Shaping an antibody Fv against an Arcobacteraceae SRPBCC domain-containing protein

The surface this antibody covers is a stretch of beta strands, with loops at its edges and a helix to one side, where charged side chains mix with hydrophobic ones. It belongs to an SRPBCC domain-containing protein from Arcobacteraceae. Every structure and outcome here comes from prediction, and none from a laboratory measurement.

The target sequence: MFKNSITTEIKIKSNIEDVWKEFINFEEYKNWNPAIYEVTGNLKDNEIIKIVVNANGSTMVFKPKILKYKENSELRWLGRLFIPKIFDGEHYFIVKDNLDGTTTFIHGENFSGVLIPFFTKMILDTKKNFEAMNEELKKRAENDL

The starting Fv: VH: EVQLEQSGAELMKPGASVKISCKATGYNLAFYWTEWIKQRPGHSLEWIGEIFLLFGEAYYNEKVKGKVTFTADASSNTAYMQLSSLTSEDSAVYYCARLDPVLDYWGQGTTLTVSS VL: DIELTQSPATLSVTPGDSVSLSCRASQSVGSTLHWYQQKSHESPRLLIKYAKELESGIPSRFSGSGSGTDFTLSINSVETEDFGVYFCQQGYWALSTFGGGTKLDIK

In silico complex, binder last:
Amino acid sequence: MFKNSITTEIKIKSNIEDVWKEFINFEEYKNWNPAIYEVTGNLKDNEIIKIVVNANGSTMVFKPKILKYKENSELRWLGRLFIPKIFDGEHYFIVKDNLDGTTTFIHGENFSGVLIPFFTKMILDTKKNFEAMNEELKKRAENDL
Amino acid sequence: EVQLEQSGAELMKPGASVKISCKATGYNLAFYWTEWIKQRPGHSLEWIGEIFLLFGEAYYNEKVKGKVTFTADASSNTAYMQLSSLTSEDSAVYYCARLDPVLDYWGQGTTLTVSS
Amino acid sequence: DIELTQSPATLSVTPGDSVSLSCRASQSVGSTLHWYQQKSHESPRLLIKYAKELESGIPSRFSGSGSGTDFTLSINSVETEDFGVYFCQQGYWALSTFGGGTKLDIK
């Protein structure tokens, strides 16, 4: 069983509730999110949701399982490619209050499975997509219009 | 030229089982959800469920639990729906469709008639 | 399960008339509401996706509007090839559902 992980973070000059409000406004994702076009379904532990992602200019539909949803704190889901233990991805988003009017937005994924070593380039490309999303979220959360 | 071609009409007796095929051309079926939809004469469309071969996942409408099984074969690029313990309420046209990210291509339908 | 209620059930019109078809969801589906046309003895055909996005190859006389729970499909100047049944579908919630349909008949 092999493992790899992505961890990215960004400091956002806005409070935790405003950052979270922008983050969960999934209806707007098509307008700003370079990585994820749609998130729909019930954000409740153990529920299956639908995400539509950018797959190199096309779309791909995933139906991951929510592992944890806590408002103003954390959204975490588990997706997989093939069958269990071949290529599993635990994707997470966390907001932390810096106690100075700013928020740290943490965006990562833990990969596990027998095929993980064959996907190193995809994992690096995924990190770049996470960083691009983080920058756009920062712009929206810091911009009152 | 994306196309979904379904197997022909079936006339079956109550209690039998039937397997309906849906062959995809113009794309690799393994990378998309294949949706199955039922339509009884004069009724609306009813979502039966879906299968994604690459992820090894299948989801079923609770109303058809235990009646329907989805499978797929990557080498023939074909999805299958098996219905068991047939009753007259299973008489309908059955469609397969591709989800990308909406039901953009539909098969021509397979008419199933269950009569004693 | 999310119930989609379409009205009217049947609409009789003369070619050239303009019409609106309603779809109401029992809970919000955001903008993830799609419209299909089914002509007699044919499979459904995607017309409108995400409430208002016209599918490629669909005539511009078709348009969609709405969000949340109330959605409308509009046909400006109905043509003879437009007669058939129109279904809405929500793709927001895990169990996808369809409306009961609106039959567009020639008067």
């Amino acid at each position: 069983m092999f493992k790899n992980s992505i961890t990215t973070e960004i400091k956002i000059k806005s409070n935790i509730e405003d950052v979270w409000k922008e983050f969960i406004n999934f209806e707007e994702y098509k307008n700003w999110n370079p990585a994820i076009y749609e998130v729909t379904g019930n954000l409740k532990d153990n529920e299956i949701i639908k995400i539509v992602v950018n797959a190199n200019g096309s779309t791909m539909v995933f139906k991951p399982k929510i592992l944890k949803y806590k408002e103003n704190s954390e959204l975490r889901w588990l997706g997989r490619l093939f069958i269990p233990k071949i290529f599993d991805g635990e994707h997470y988003f966390i907001v932390k209050d810096n106690l100075d009017g700013t928020t740290t937005f943490i965006h990562g994924e833990n990969f596990s499975g027998v095929l993980i070593p064959f996907f190193t380039k995809m994992i690096l490309d995924t990190k770049k997509n996470f960083e691009a999303m983080n920058e756009e979220l920062k712009k929206r959360a810091e911009n009152d219009l | 030229e994306v196309q979904l071609e379904q197997s022909g009409a079936e006339l079956m007796k109550p209690g039998a089982s039937v397997k309906i095929s849906c062959k995809a051309t113009g794309y690799n079926l393994a990378f998309y959800w294949t949706e199955w939809i039922k339509q009884r004469p004069g009724h609306s469309l009813e979502w039966i469920g879906e299968i994604f071969l690459l992820f090894g996942e299948a989801y079923y409408n609770e109303k058809v639990k235990g009646k329907v099984t989805f499978t797929a074969d990557a080498s023939s690029n074909t999805a299958y729906m098996q219905l068991s313990s047939l009753t007259s309420e299973d008489s309908a046209v059955y469609y397969c469709a591709r989800l990308d990210p909406v039901l953009d291509y539909w098969g021509q339908g397979t008419t199933l008639t269950v009569s004693s | 399960d999310i119930e989609l209620t379409q009205s009217p059930a049947t609409l009789s019109v003369t070619p050239g008339d303009s019409v609106s078809l309603s779809c109401r969801a029992s809970q919000s589906v955001g903008s993830t509401l799609h419209w299909y046309q089914q002509k007699s003895h044919e499979s459904p055909r995607l017309l409108i996706k995400y409430a208002k996005e016209l599918e490629s190859g669909i005539p511009s006389r078709f348009s969609g509007s709405g969000s949340g729970t109330d959605f409308t499909l509009s046909i400006n100047s109905v043509e003879t090839e437009d007669f058939g049944v129109y279904f809405c579908q929500q793709g927001y919630w895990a169990l996808s559902t369809f409306g009961g349909g609106t039959k567009l008949d020639i008067k």

H: and L: mark the antibody's heavy and light chains, and target residues have no prefix. Numbering runs sequentially along each chain. At the outset, the heavy chain covers T59 through K63 and the region around F82, while the light chain reaches E27, K30, E38 and T40 through N42. Each variant is compared with the parent sequence, the best design so far.

We begin with H:F52Y, L:S31L and L:Y50F, which together are predicted to diminish binding sharply. In the parent, H:F52 grazes V61 from CDR-H2, and in the light chain L:S31 hydrogen-bonds to E27 and L:Y50 to E38. Both light-chain swaps remove a hydroxyl facing a glutamate, a plausible cost, but the variant has no reliable placement to inspect.

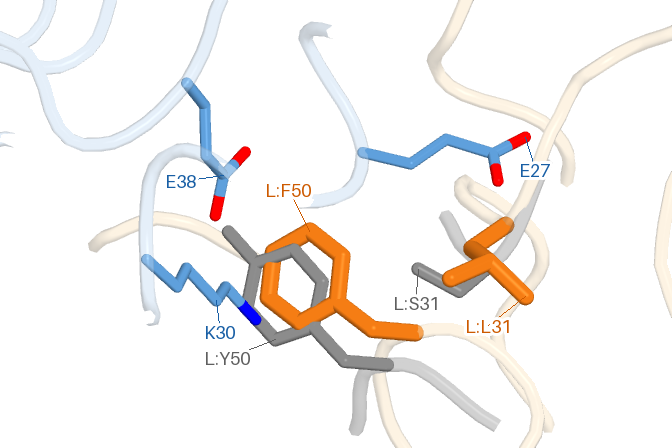
L:Y50F and L:S31L near E27, K30 and E38, with old side chains gray, new ones orange and target residues blue. Here and below, any dashes link polar atoms that lie close in one sampled model; a bond that most other predictions lack is treated as absent in the text.

Pairing H:W33Y with L:Y50F brings a large predicted drop in binding. H:W33, in CDR-H1, lies against V61 and K63 and hydrogen-bonds to the V61 backbone. Tyrosine may not reproduce the indole's breadth and bonding geometry. The complex is uncertain, however, and either swap could be responsible.

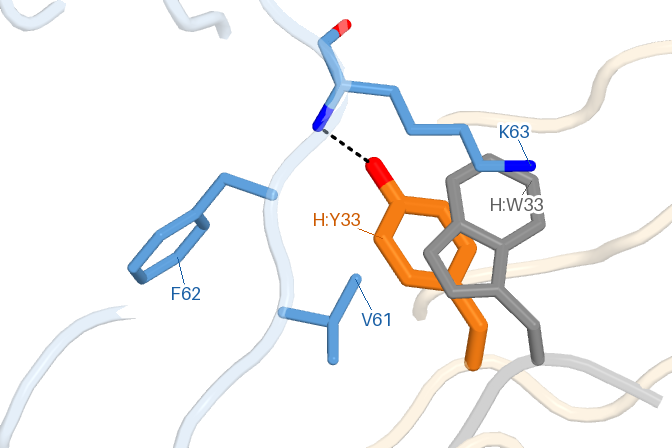
H:W33Y beside V61, F62 and K63.

With L:Y50H, L:Y92N and L:W93Y, binding is predicted to diminish greatly. In the parent's CDR-L3, L:Y92 rests on T40 and G41 and makes backbone hydrogen bonds there, while L:W93 covers G41 and N42. All three side chains shrink, perhaps giving up too much surface, though no dependable arrangement emerges to confirm that.

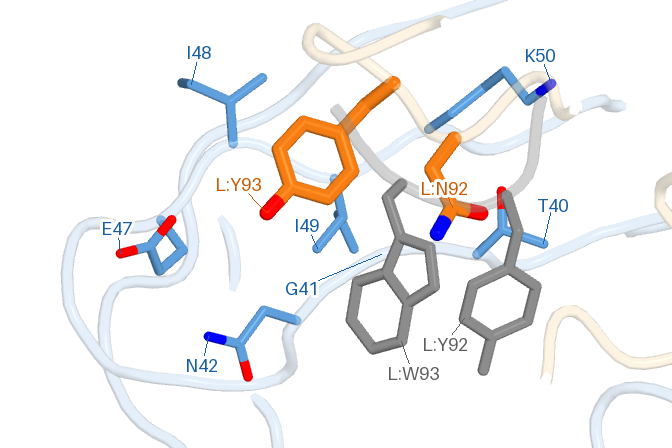
L:W93Y and L:Y92N, laid onto the parent's pose, near T40, G41 and N42.

Next come H:L99Y, H:D100H and L:G30L, and predicted binding falls steeply. The parent's H:L99, in CDR-H3, brushes V61, its neighbor H:D100 hydrogen-bonds to T59, and L:G30 skims E27. Larger side chains might crowd these sites, but the new placement is too doubtful to show it.

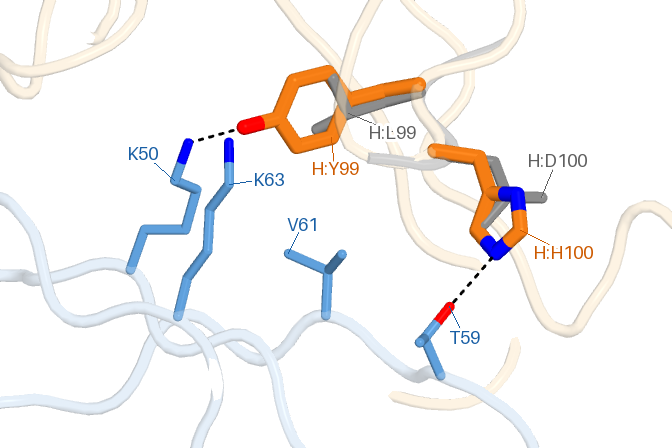
H:L99Y and H:D100H among K50, T59, V61 and K63.

The combination of H:F52E, L:Y50L and L:Y92L is predicted to diminish binding severely. It puts a charge near hydrophobic V61 and removes the rings that lay against K30, E38, T40 and G41. Any of these could matter, and without a trustworthy complex we cannot separate them.

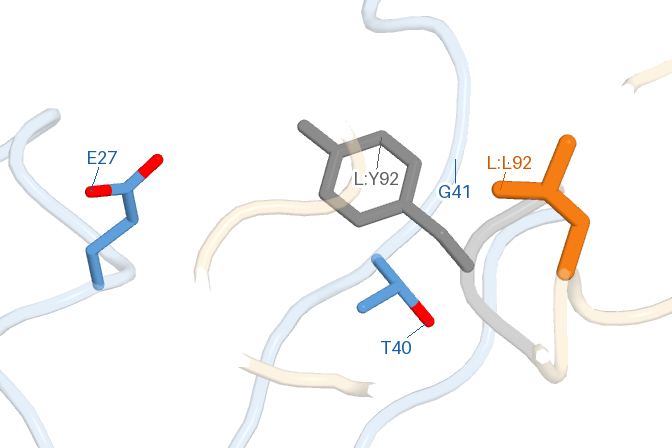
L:Y92L with E27, T40 and G41.

H:G56D with H:L99E is predicted to boost binding. Position H:56 only grazes F82, before and after. At H:99, a leucine that hardly engaged V61 becomes a glutamate forming salt bridges with K50 and K63. H:Y59 also gains a hydrogen bond to the K63 backbone and H:P101 one to K50, while L:G91 and L:Y92 lose theirs to K50 and T40. An acid between lysines is an attractive explanation, although neither swap is tested alone. Both enter the parent sequence.

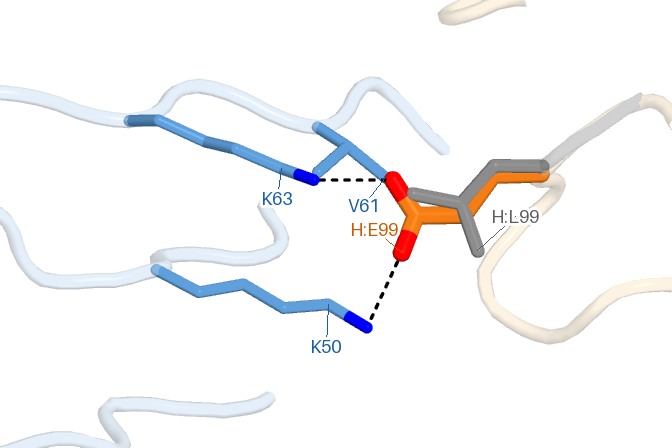
H:L99E next to K50, V61 and K63.

From this parent, H:D56T, H:Y59V and L:G91F are predicted to diminish binding. H:T56 gains a hydrogen bond to the F82 backbone, but H:V59 loses the tyrosine's contact with I48 and its bond to K63. L:F91, for all its bulk, only skims T40, K50 and K63. The added ring seems to offer little in return for what is lost.

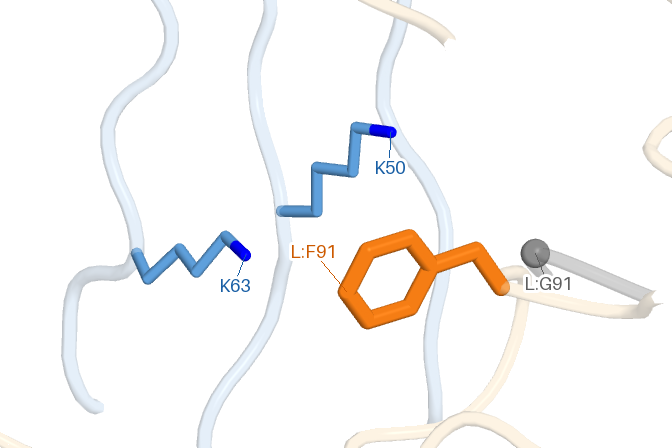
L:G91F near K50 and K63.

H:L54F and H:E57G leave predicted binding essentially unchanged. Phenylalanine leans on F82 as leucine did, and glycine gives up only a faint contact with K63. Nearby, H:F55 picks up G79 and H:Y59 settles against K63. Either hydrophobic side chain appears to suit H:54, and the parent stays.

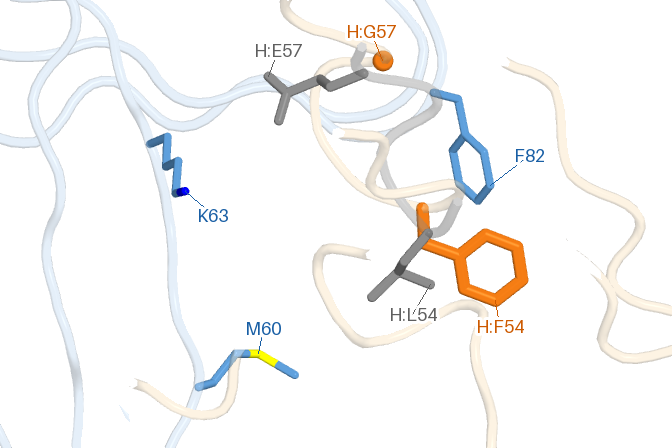
H:L54F and H:E57G with M60, K63 and F82.

For H:D100S, L:Y50F and L:G91K, the prediction is greatly diminished binding. H:S100 loses the hydrogen bond to T59. L:F50 still lies against K30 and E38 but has no hydroxyl to bond with E38. L:K91 makes a backbone hydrogen bond to K50, yet brings positive charge toward that lysine. The H:L54 contact with F82 and the H:P101 bond to K50 also disappear. Every variant altering L:Y50 has fared poorly, which suggests its hydroxyl matters, though other swaps always came along.

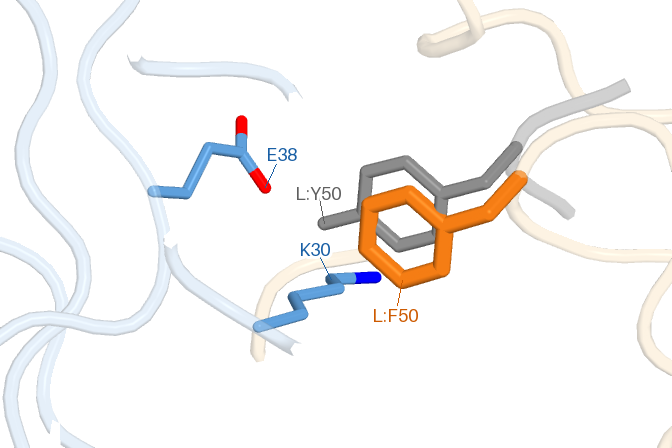
L:Y50F facing K30 and E38.

Now take H:F55N, L:Y92F and L:W93S, which are predicted to boost binding. H:F55 lay against F62, R80, L81 and F82. The asparagine stays against R80 and F82 and adds hydrogen bonds with R80, including its backbone, while H:F52 takes up contact with F62. An amide may suit this exposed backbone better than a ring.

On the light chain, L:F92 keeps the tyrosine's contacts and restores the backbone bond to T40. L:S93 lets go of G41 and N42, L:A94 reaches I48, and L:G91 regains K50. H:F31 and H:P101 lose their contacts with M60 and K50. The credit is shared, and all three swaps join the parent sequence.

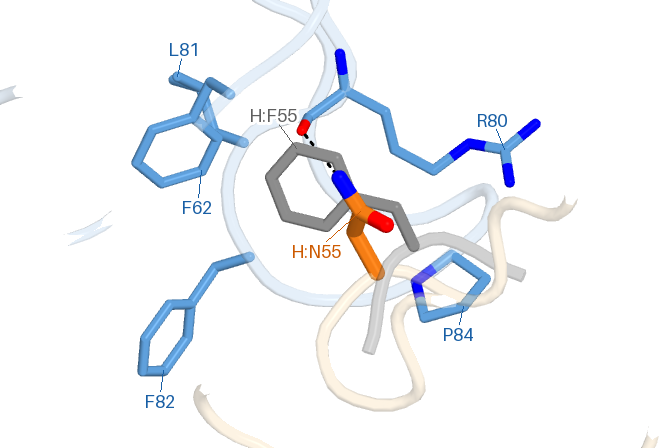
H:F55N beside F62, R80, L81, F82 and P84.

H:E99L with H:D100T makes little difference to predicted binding. The salt bridges to K50 and K63 vanish, as does the hydrogen bond to T59. Meanwhile H:F31 returns to M60 and L:A94 bonds to K63 through its backbone. These gains may compensate, so neither acid looks essential in this parent, which is retained.

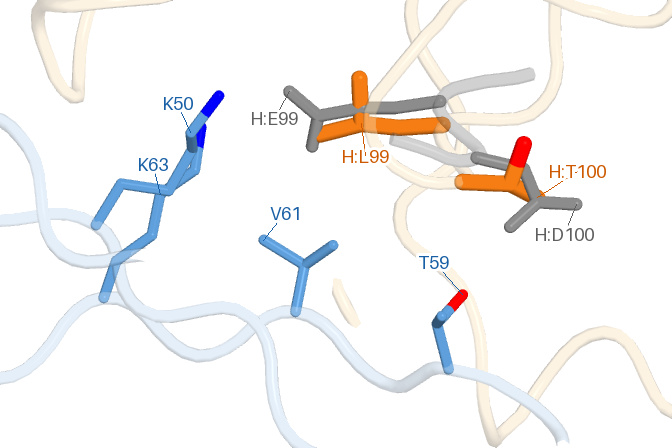
H:E99L and H:D100T among K50, T59, V61 and K63.

When H:E99L comes with L:F92Y, predicted binding holds steady. Leucine trades the salt bridges for hydrophobic contact with V61, and tyrosine adds a hydrogen bond to the G41 backbone. H:F31, H:N55 and H:D56 gain contacts with M60, F82 and I83, respectively. Both swaps restore starting residues without evident cost, pointing toward H:F55N or L:W93S as the source of the preceding gain. Neither reversal is kept.

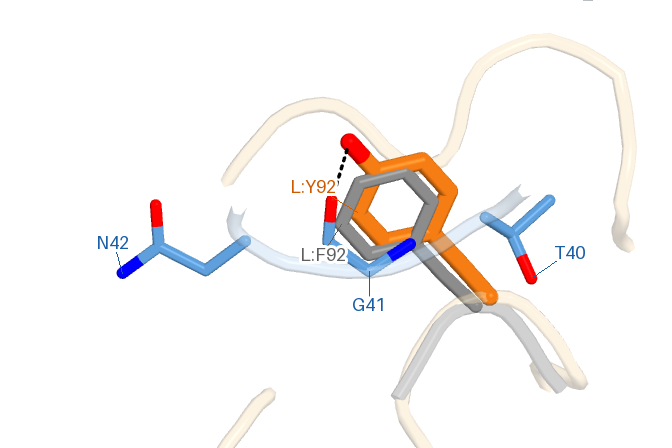
L:F92Y against T40, G41 and N42.

H:Y59W and H:D100G produce no clear shift in predicted binding. Tryptophan loses the bond to the K63 backbone and just brushes I48, while glycine loses the bond to T59. The contacts do not explain why these losses are tolerated, and the parent stands.

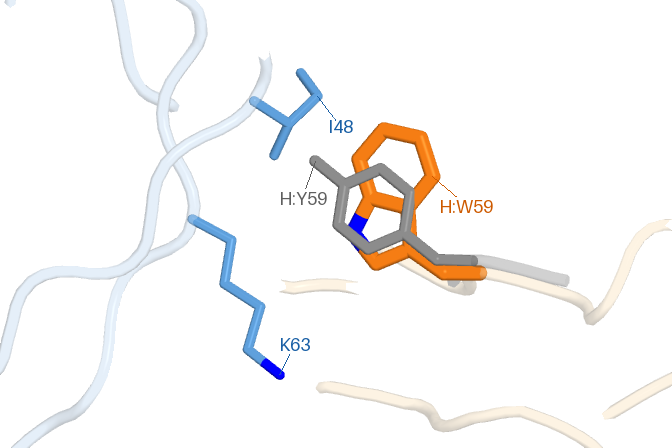
H:Y59W near I48 and K63.

H:E35T with L:F92P is predicted to diminish binding. Threonine, in CDR-H1, drops a marginal contact with K63. Proline still touches T40 but loses G41 and the backbone hydrogen bonds, plausibly because it constrains the loop and lacks an amide hydrogen. L:G91 also releases K50, and new contacts from H:P101 to K50 and L:T32 to T40 apparently fail to compensate.

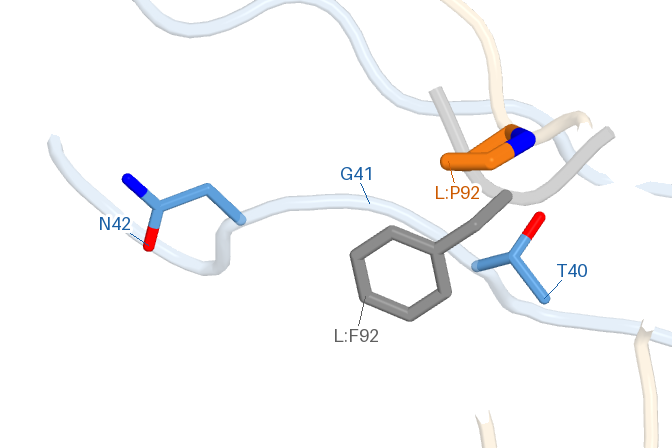
L:F92P beside T40, G41 and N42.

The best design therefore carries H:F55N, H:G56D, H:L99E, L:Y92F and L:W93S. Its interface is modelled with confidence, and its predicted binding is far stronger than that of the starting Fv.

Its sequence: VH: EVQLEQSGAELMKPGASVKISCKATGYNLAFYWTEWIKQRPGHSLEWIGEIFLLNDEAYYNEKVKGKVTFTADASSNTAYMQLSSLTSEDSAVYYCAREDPVLDYWGQGTTLTVSS VL: DIELTQSPATLSVTPGDSVSLSCRASQSVGSTLHWYQQKSHESPRLLIKYAKELESGIPSRFSGSGSGTDFTLSINSVETEDFGVYFCQQGFSALSTFGGGTKLDIK

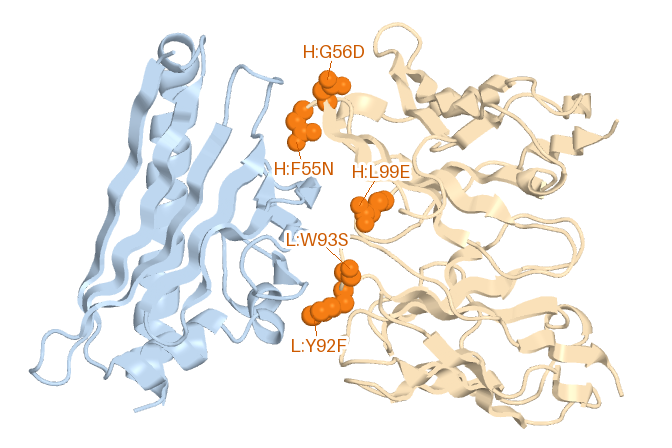
The whole final complex, with the target pale blue, the binder pale orange and side chains that differ from the start as orange spheres.

So what does this target want? On the heavy chain, the predictions favor keeping tryptophan at H:33 against V61 and K63, an acid at H:50 paired with K63, and phenylalanine at H:52 against F62. They favor a hydrophobic side chain at H:54 for F82 and an amide at H:55 for the R80 backbone. H:99 accepts glutamate for the lysines or leucine for V61, and H:100 tolerates threonine or glycine.

On the light chain, they favor hydroxyls at L:31 and L:50 for E27 and E38, an acid at L:53 for K30, and glycine at L:91. L:92 suits phenylalanine or tyrosine, with its backbone free to bond to T40 and G41, and L:93 can be small. With the caution that swaps always came in groups, the predictions argue against replacing L:Y50, putting bulk or positive charge at L:91, shrinking H:59 to valine, or placing proline at L:92.